The target is HicB from Frondihabitans, the antitoxin of a bacterial toxin–antitoxin pair, and the sequence used here may be just one domain of it. The site spans several strands and their neighboring helices, mixing acidic and hydrophobic side chains with exposed backbone.

Target sequence: MPSLTYDVTVSRDGSAWLLEIAPIGGVAEARWLGEAEDVARAFVADFEGVDPEDVDIDLTVEFPGTVGEQLDIAERAHATAEQALDDEWNALTNAARELDRATVTRRDIGEILGLPVQRVRRLLRGAPRERRTSEQADDSEG

Starting design, a 77-residue minibinder: MRLYTKKEAYRTMYAVYLRFANGEYSEEEARRRFEETLRENSDNPFVVRVIDLHSRLIEAHKRVASGEYRLIKLKRR

Modelled complex:
Amino acid sequence: MPSLTYDVTVSRDGSAWLLEIAPIGGVAEARWLGEAEDVARAFVADFEGVDPEDVDIDLTVEFPGTVGEQLDIAERAHATAEQALDDEWNALTNAARELDRATVTRRDIGEILGLPVQRVRRLLRGAPRERRTSEQADDSEG
Amino acid sequence: MRLYTKKEAYRTMYAVYLRFANGEYSEEEARRRFEETLRENSDNPFVVRVIDLHSRLIEAHKRVASGEYRLIKLKRR
């Protein structure tokens, strides 16, 4: 593993964000939340005398208590929805395979399942469900 | 106490804050120690800044300790 991970707690302080950088006892200020990681990384690198590339930052943010609860609810709901979509895809795959064994044409399989023929071909070759992501560039998402 | 280096300033002031955060110091005790250190170092703008930053952590801690706020891990992808 290339670097030490520094836990940074970020809190709202007036119009700015206050960064507590444990365990070195660093405290810094960021103008917006998006720069907090870079500000913390620069602080740690300077403080420890190390290359910023060797510093890993783990951010935790203070929010009003109900925000965390709502974010947890949203995350669980998203996971449930992803599982339901996987279940749907698997069921459609099984149905398509049964129809294919019965020599139903792929065009007619599409009519039965309500899918374009390209999607039926994906099901029959065992392709995984395509996941929708925020603009595709982002990771599995929240 | 006179504070001469960046590391000394950060570490010394963080120790005061931590004693507050863990309950060894009341808020009043921690702020008094910050004020004493400020008076002894008022000629060093860097140290003044460090003391100010650590004293502001007290307010952030109080919000979490009271249950008014909670800590949420940011998802960075």

Every structure and outcome here is computed, and no affinity has been measured.

The starting binder touches the target in three regions. Its first helix lies against the target's Gly25, Gly26, Phe43 and Phe47. Its third helix crosses the target's Leu18 and Val27 and offers arginines to nearby acidic residues. Near its C-terminus, a strand pairs with the target's backbone from Leu59 to Phe63. All mutations are in the binder, and each design is built on and compared with the current lead, initially this starting sequence.

The first design combines Y10H and R49Y, and it comes out ahead in the prediction. The binder's Tyr10 rested against the target's Gly26, Phe43 and Phe47. The smaller histidine keeps those neighbors, adds Val27 and hydrogen bonds to the Val27 backbone, plausibly satisfying a polar group in a greasy spot. Tyr49 trades the arginine's salt bridge with the target's Glu29 for a hydrogen bond. The gain belongs to the pair, and both mutations enter the current lead.

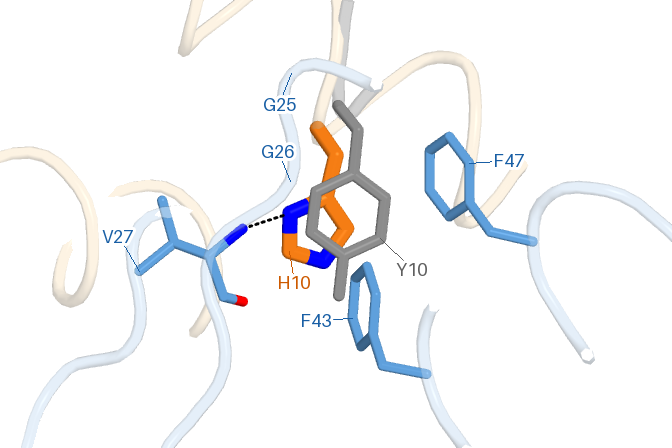
Y10H near the target's Gly26, Val27, Phe43 and Phe47, with the old side chain in gray, the new one in orange and target residues in blue. Throughout, dashed lines are the polar contacts of just the one model drawn; the text counts only contacts that most of the models share.

L53F with R76K is computed to be unfavorable. In the third helix, Phe53 spreads beyond the leucine's contact with the target's Val27 to reach Leu18, Ala28 and Glu29. However, the binder's His10 loses its hold on Val27, hydrogen bond included, so the larger ring may be crowding it out. Neither arginine nor lysine at position 76 makes a lasting contact.

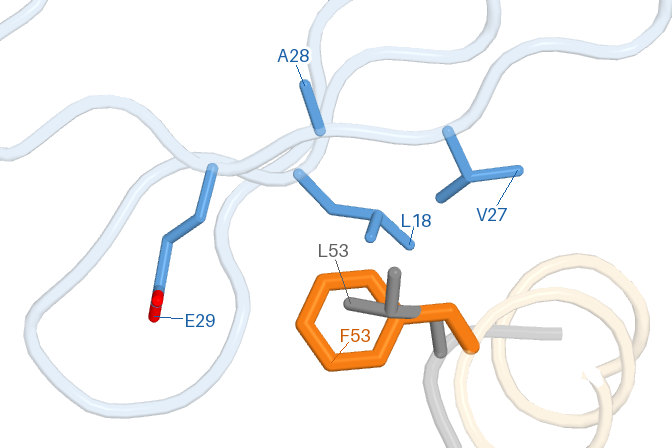
L53F with the target's Leu18, Val27, Ala28 and Glu29.

With L53V and L74G, the binder is far less likely to bind, by the model, which cannot place it reliably. Leu53 had covered the target's Val27, while Leu74, just past the binder's strand, had nestled against the target's Leu33, Leu59 and Val61. Trimming both probably removes hydrophobic support from two regions at once, though there are no dependable new contacts to check this against.

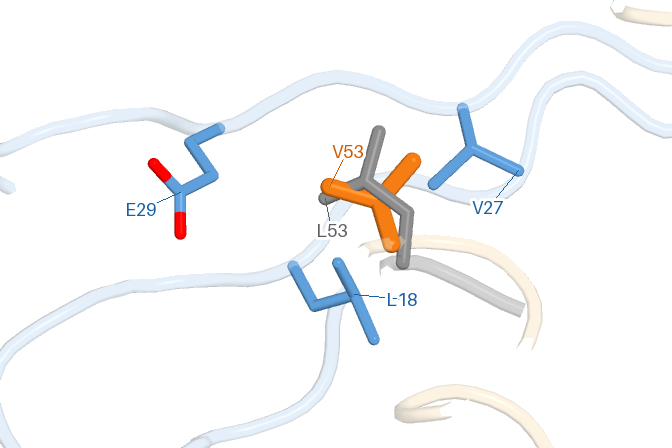
L53V with the target's Leu18, Val27 and Glu29.

K7R and K73P together leave the prediction about where it was. Arg7 does the lysine's job in the first helix, leaning on the target's Phe47 and hydrogen bonding to its backbone. Pro73 gives up a salt bridge with the target's Asp58 and only grazes Leu59 and Thr60, which suggests that the bridge is dispensable. The current lead is unchanged.

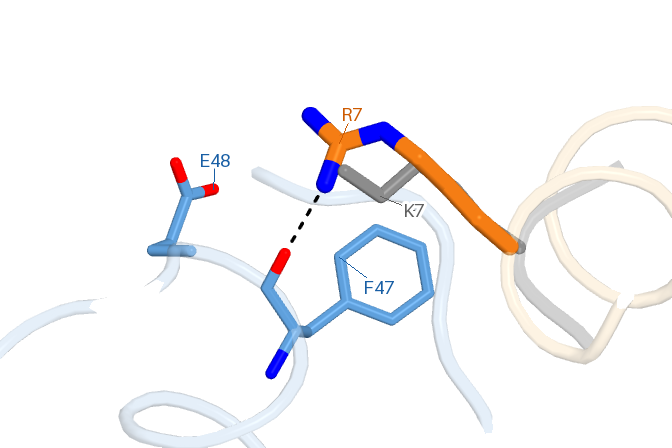
K7R beside the target's Phe47 and Glu48.

Next, H10L and H54V come out behind. Leu10 still meets the target's Phe43 and Phe47, but it loses Gly26 and Val27, and its side chain cannot form the histidine's hydrogen bond. Val54 also makes only faint contact with Val27, where His54 had sat against it. Greasier side chains seem a poor trade if they leave that target strand less well covered.

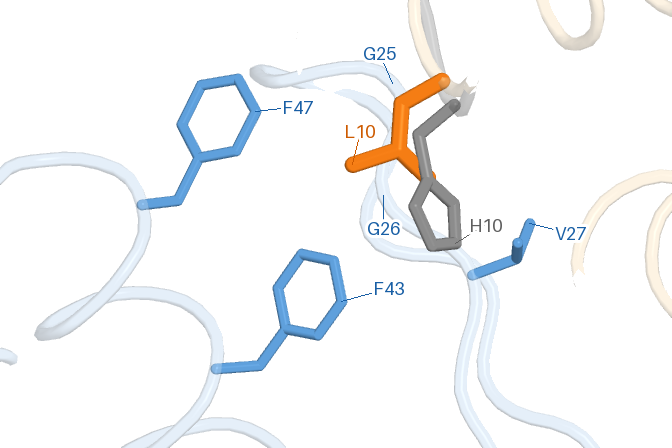
H10L among the target's Gly26, Val27, Phe43 and Phe47.

Pairing A60P with K73P is computed to be favorable. In the third helix, Ala60 hardly reached the target, whereas proline settles against its Ser11, and the binder's Leu57 regains contact with the target's Val27. Pro73 again gives up the salt bridge to the target's Asp58. Proline restricts the backbone and may help hold a useful shape. The earlier tie involving K73P hints that Pro60 matters more, although neither is tested alone. Both join the current lead.

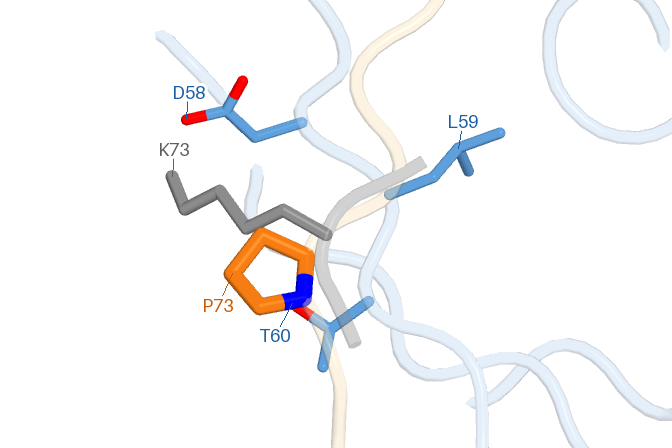
K73P alongside the target's Asp58, Leu59 and Thr60.

H10Y and P60A restore two starting residues, and the design falls behind in the prediction. Tyr10 touches the target's two phenylalanines but loses Gly26, Val27 and the backbone hydrogen bond. Ala60 retreats from the target's Ser11, and the binder's Leu57 slips off Val27. Contacts gained in both earlier advances disappear together, so either reversal could be responsible.

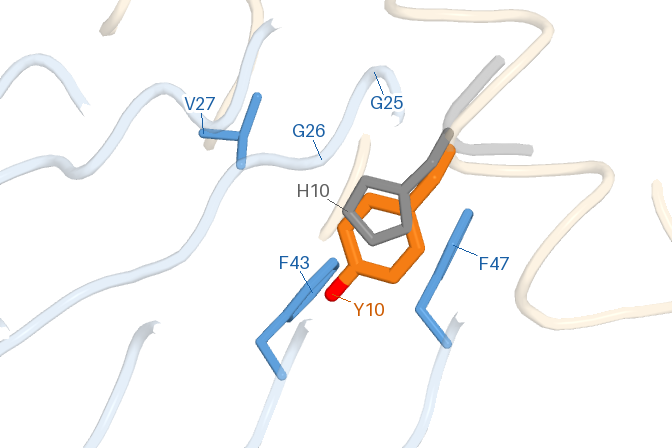
H10Y with the target's Gly26, Val27, Phe43 and Phe47.

The model rates P60N with R70K as strongly unfavorable. Asn60 stays against the target's Ser11 and adds a hydrogen bond to it, while Lys70 preserves the backbone pairing with the target's Phe63 and touches Gly65. The only contact lost is between the binder's Leu57 and the target's Leu18. That hardly explains so large a drop, though losing the proline's rigidity might contribute.

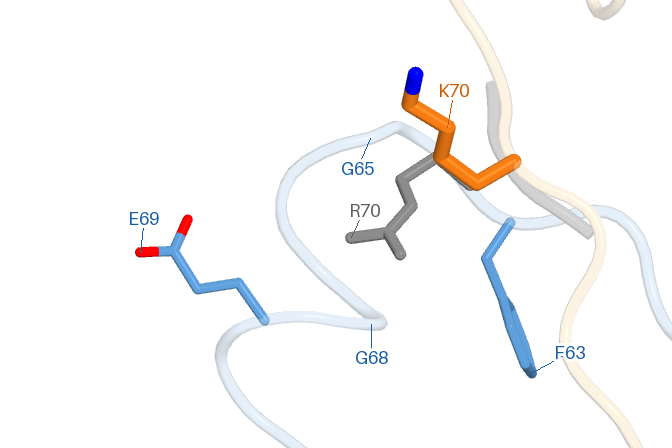
R70K near the target's Phe63, Gly65, Gly68 and Glu69.

Y14L plus L74M lands far behind in the prediction. In the first helix, Tyr14 hydrogen bonded to the target's Glu20 and lay across Glu20, Ala22 and Gly25. Leucine, shorter and without a hydroxyl, retains only Gly25. Met74 keeps all that the leucine did there and also reaches the target's Leu33, making the missing tyrosine the likelier cause.

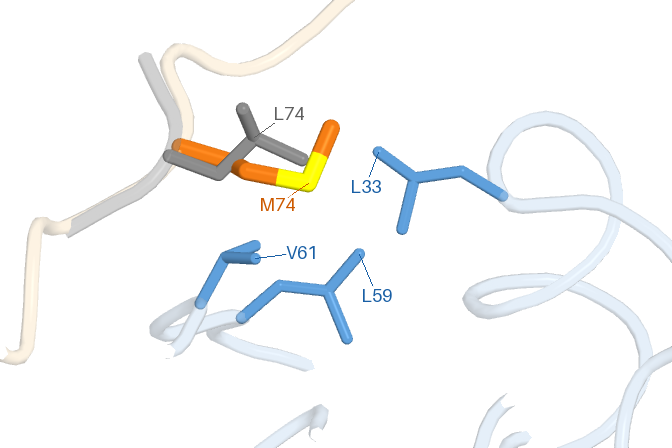
L74M with the target's Leu33, Leu59 and Val61.

A design carrying Y17E and L71R is less likely to bind, by the model. Arg71, on the binder's strand, keeps the leucine's contacts with the target's Thr60 and Glu62, reaches Thr9 and forms a salt bridge with Glu62. But Glu17 puts a negative charge close to the target's Glu20, which Tyr17 had only brushed, and the binder's Tyr14 loses its hold on Glu20 and Ala22. Repulsion there may outweigh the new bridge.

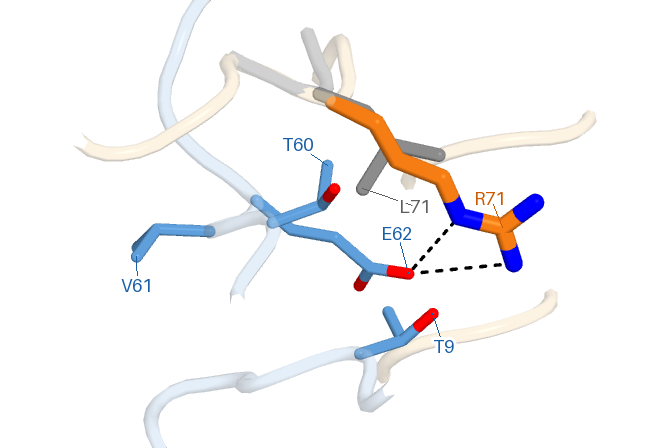
L71R with the target's Thr9, Thr60, Val61 and Glu62.

R63Y and K75L are computed to be highly unfavorable. Arg63, in the third helix, hydrogen bonded to the backbone of the target's Arg12 and formed a salt bridge with Glu62. The uncharged tyrosine finds no lasting partner, and the binder's His10, Arg56 and Leu57 each lose a contact too. Position 75 stays clear of the target with either residue, so the arginine's loss probably does the damage.

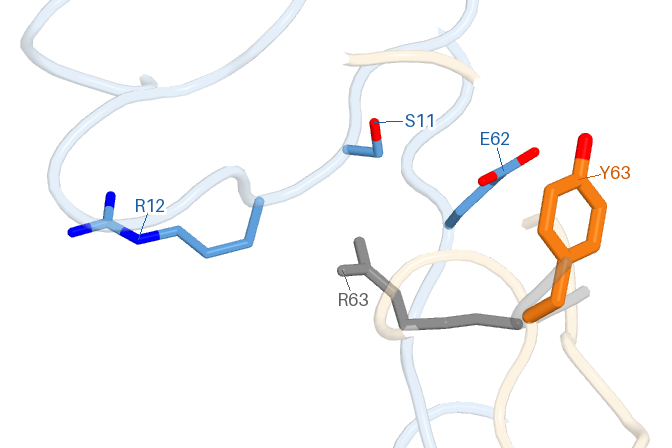
R63Y near the target's Ser11, Arg12 and Glu62.

Combining L53I with R63H puts the design far behind, and the model finds no trustworthy binding arrangement. Leu53 had rested on the target's Val27 and Glu29, and isoleucine, which branches nearer the backbone, may fit there less well. Histidine is shorter than arginine and mostly neutral, so it is unlikely to replace the bridge to the target's Glu62. Either mutation could contribute.

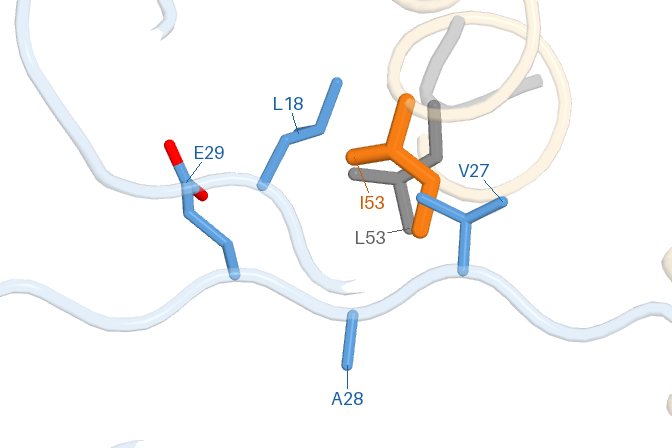
L53I with the target's Leu18, Val27, Ala28 and Glu29.

K7N with Y14W comes out behind in the prediction. Asn7 still touches the target's Phe47 but no longer hydrogen bonds to its backbone. Trp14 covers the same target residues as the tyrosine, yet lacks the hydrogen bond to Glu20. The binder's His10 also loses contact with Phe47. Covering similar ground appears insufficient when the polar groups no longer meet their partners.

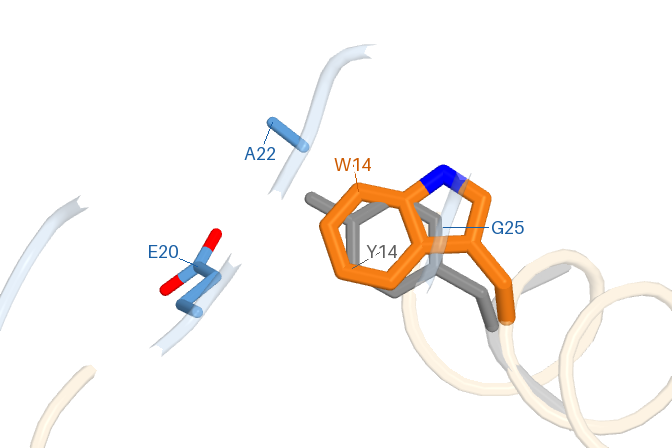
Y14W against the target's Glu20, Ala22 and Gly25.

For Y49E and L74F, the model sees little difference from the current lead, which stays in place. Glu49 drops the tyrosine's hydrogen bond to the target's Glu29 and makes no lasting contact. Phe74 keeps the backbone bond to the target's Leu59 and fits against Leu33, Leu59 and Val61. Both positions may be tolerant, or a small gain may be canceling a small loss.

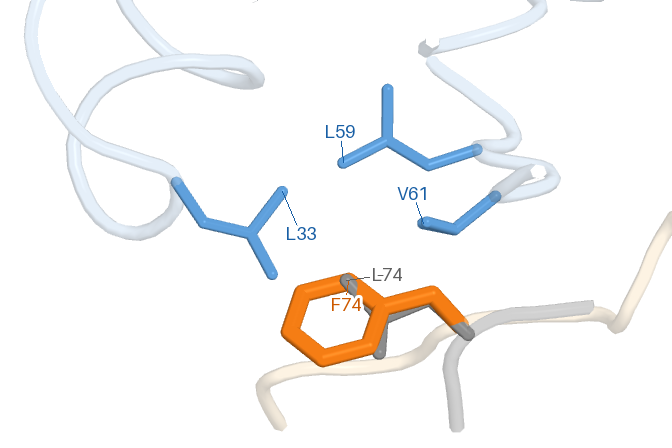
L74F among the target's Leu33, Leu59 and Val61.

Y49M together with R56S makes binding far less likely, by the model, and leaves the binder's placement uncertain. Arg56 had formed salt bridges with the target's Asp13 and Glu29 while lying against Leu18. Serine has neither the charge nor the length for that role. Since the preceding design lost Tyr49's hydrogen bond at little apparent cost, suspicion falls mainly on R56S.

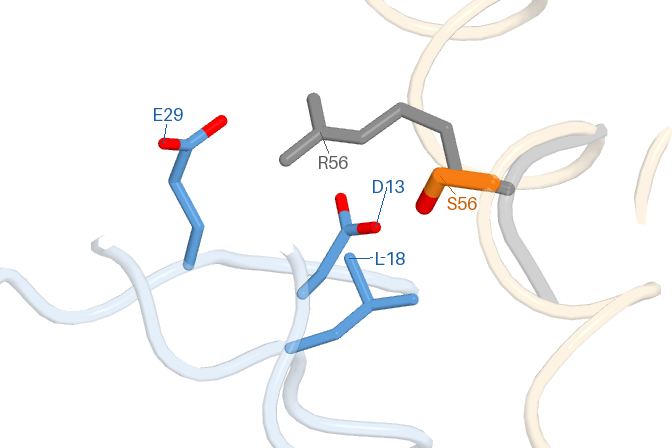
R56S, with the variant laid onto the earlier design's pose, near the target's Asp13, Leu18 and Glu29.

Y49R and R70V come out roughly level with the current lead and are not kept. Arg49 restores the original salt bridge with the target's Glu29 in place of the hydrogen bond. Val70 maintains the pairing with the target's Phe63 and touches Gly65. That pairing uses backbone atoms, which may explain why so different a side chain can serve.

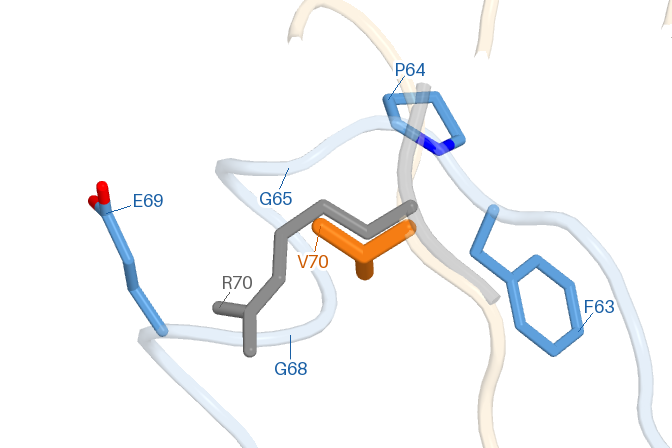
R70V near the target's Phe63, Pro64 and Gly65.

The prediction for H10Y with V47A is strongly unfavorable. Tyr10 now touches the target's Gly25 and Phe43, giving up Gly26, Phe47 and all of the histidine's hold on Val27. The binder's Tyr49 also loses its bond to the target's Glu29. Binder position 47 makes no lasting target contact either way, so any effect of the alanine is presumably indirect, perhaps through the binder's own fold.

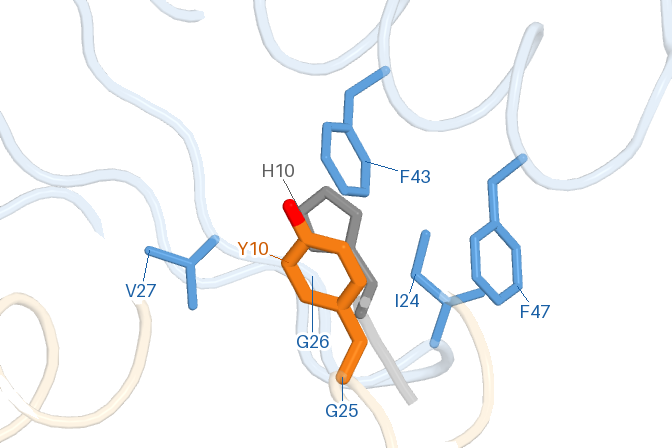
H10Y with the target's Gly25, Gly26, Val27, Phe43 and Phe47.

H10Y paired with L71K is computed to be unfavorable. Tyr10 keeps the target's phenylalanines but again loses Gly26 and Val27. Lys71 lies against the target's Thr60 and Glu62 as the leucine did, without forming a salt bridge. The binder's Arg63 also loses its bridge to Glu62, and Tyr49 its bond to Glu29. The recurring loss at Val27 suggests that tyrosine suits position 10 less well than histidine does.

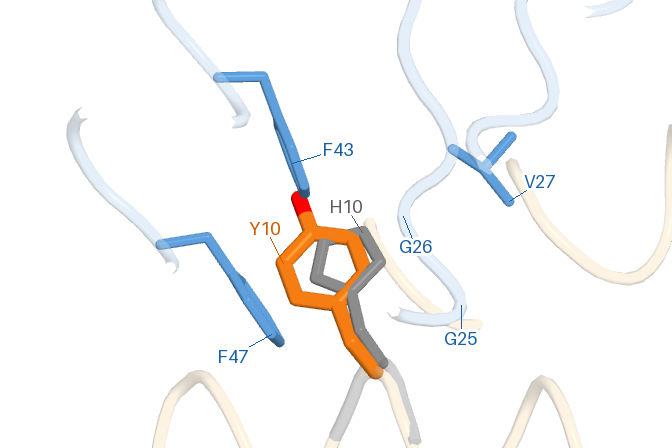
H10Y near the target's Gly25, Gly26, Val27, Phe43 and Phe47.

K6S and I72Y make no clear difference to the prediction, and neither is adopted. Ser6 gives up the lysine's salt bridge with the target's Asp46 and its contact with Phe43. Tyr72 keeps the backbone bond to the target's Val61 and the contact with Phe63, and extends to Gly68. Lys6 may be expendable, or the larger ring may make up for it.

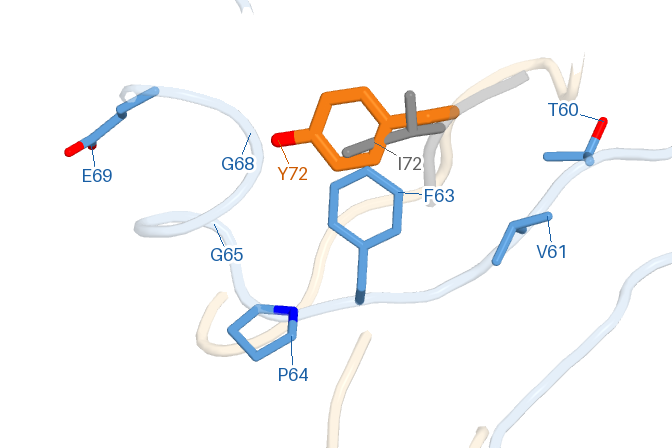
I72Y with the target's Val61, Phe63 and Gly68.

The best design overall carries Y10H, R49Y, A60P and K73P. It comes out far ahead of the starting design in the prediction, and the model is confident about its interface.

Final sequence: MRLYTKKEAHRTMYAVYLRFANGEYSEEEARRRFEETLRENSDNPFVVYVIDLHSRLIEPHKRVASGEYRLIPLKRR

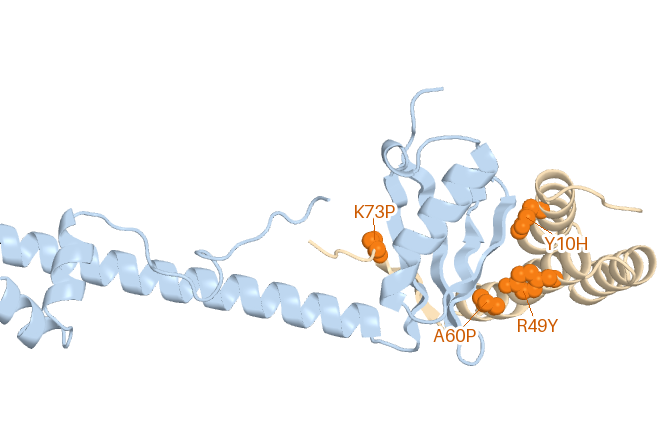
The whole final complex, with the target in pale blue, the binder in pale orange and the side chains that differ from the start as orange spheres.

Because the mutations came in pairs, the preferences of single positions remain inferences. In the binder's first helix, the predictions favor histidine at 10, compact enough to sit by the target's phenylalanines while bonding to the Val27 backbone. They also favor tyrosine at 14, reaching the target's Glu20, and a long basic side chain at 7, reaching the Phe47 backbone.

In the third helix, they favor arginines at 56 and 63, facing the target's Asp13, Glu29 and Glu62, along with leucine at 53 and proline at 60. The binder's Leu57, never varied, adds hydrophobic contact with the target's Leu18 and Val27. Position 49 appears forgiving.

Along the binder's strand and the loop after it, the favored designs keep backbone pairing through positions 70, 72 and 74. Side chains have more latitude here, with valine tolerated at 70, tyrosine at 72 and proline at 73, while 74 seems to want a substantial hydrophobic group such as leucine or phenylalanine.

The predictions argue against giving up Arg56 or Arg63, reshaping Leu53, stripping position 74 to glycine or placing an acid beside the target's Glu20. In these models, an added contact or salt bridge is little help when the same design disturbs the existing hold on the target's Glu20 or Val27.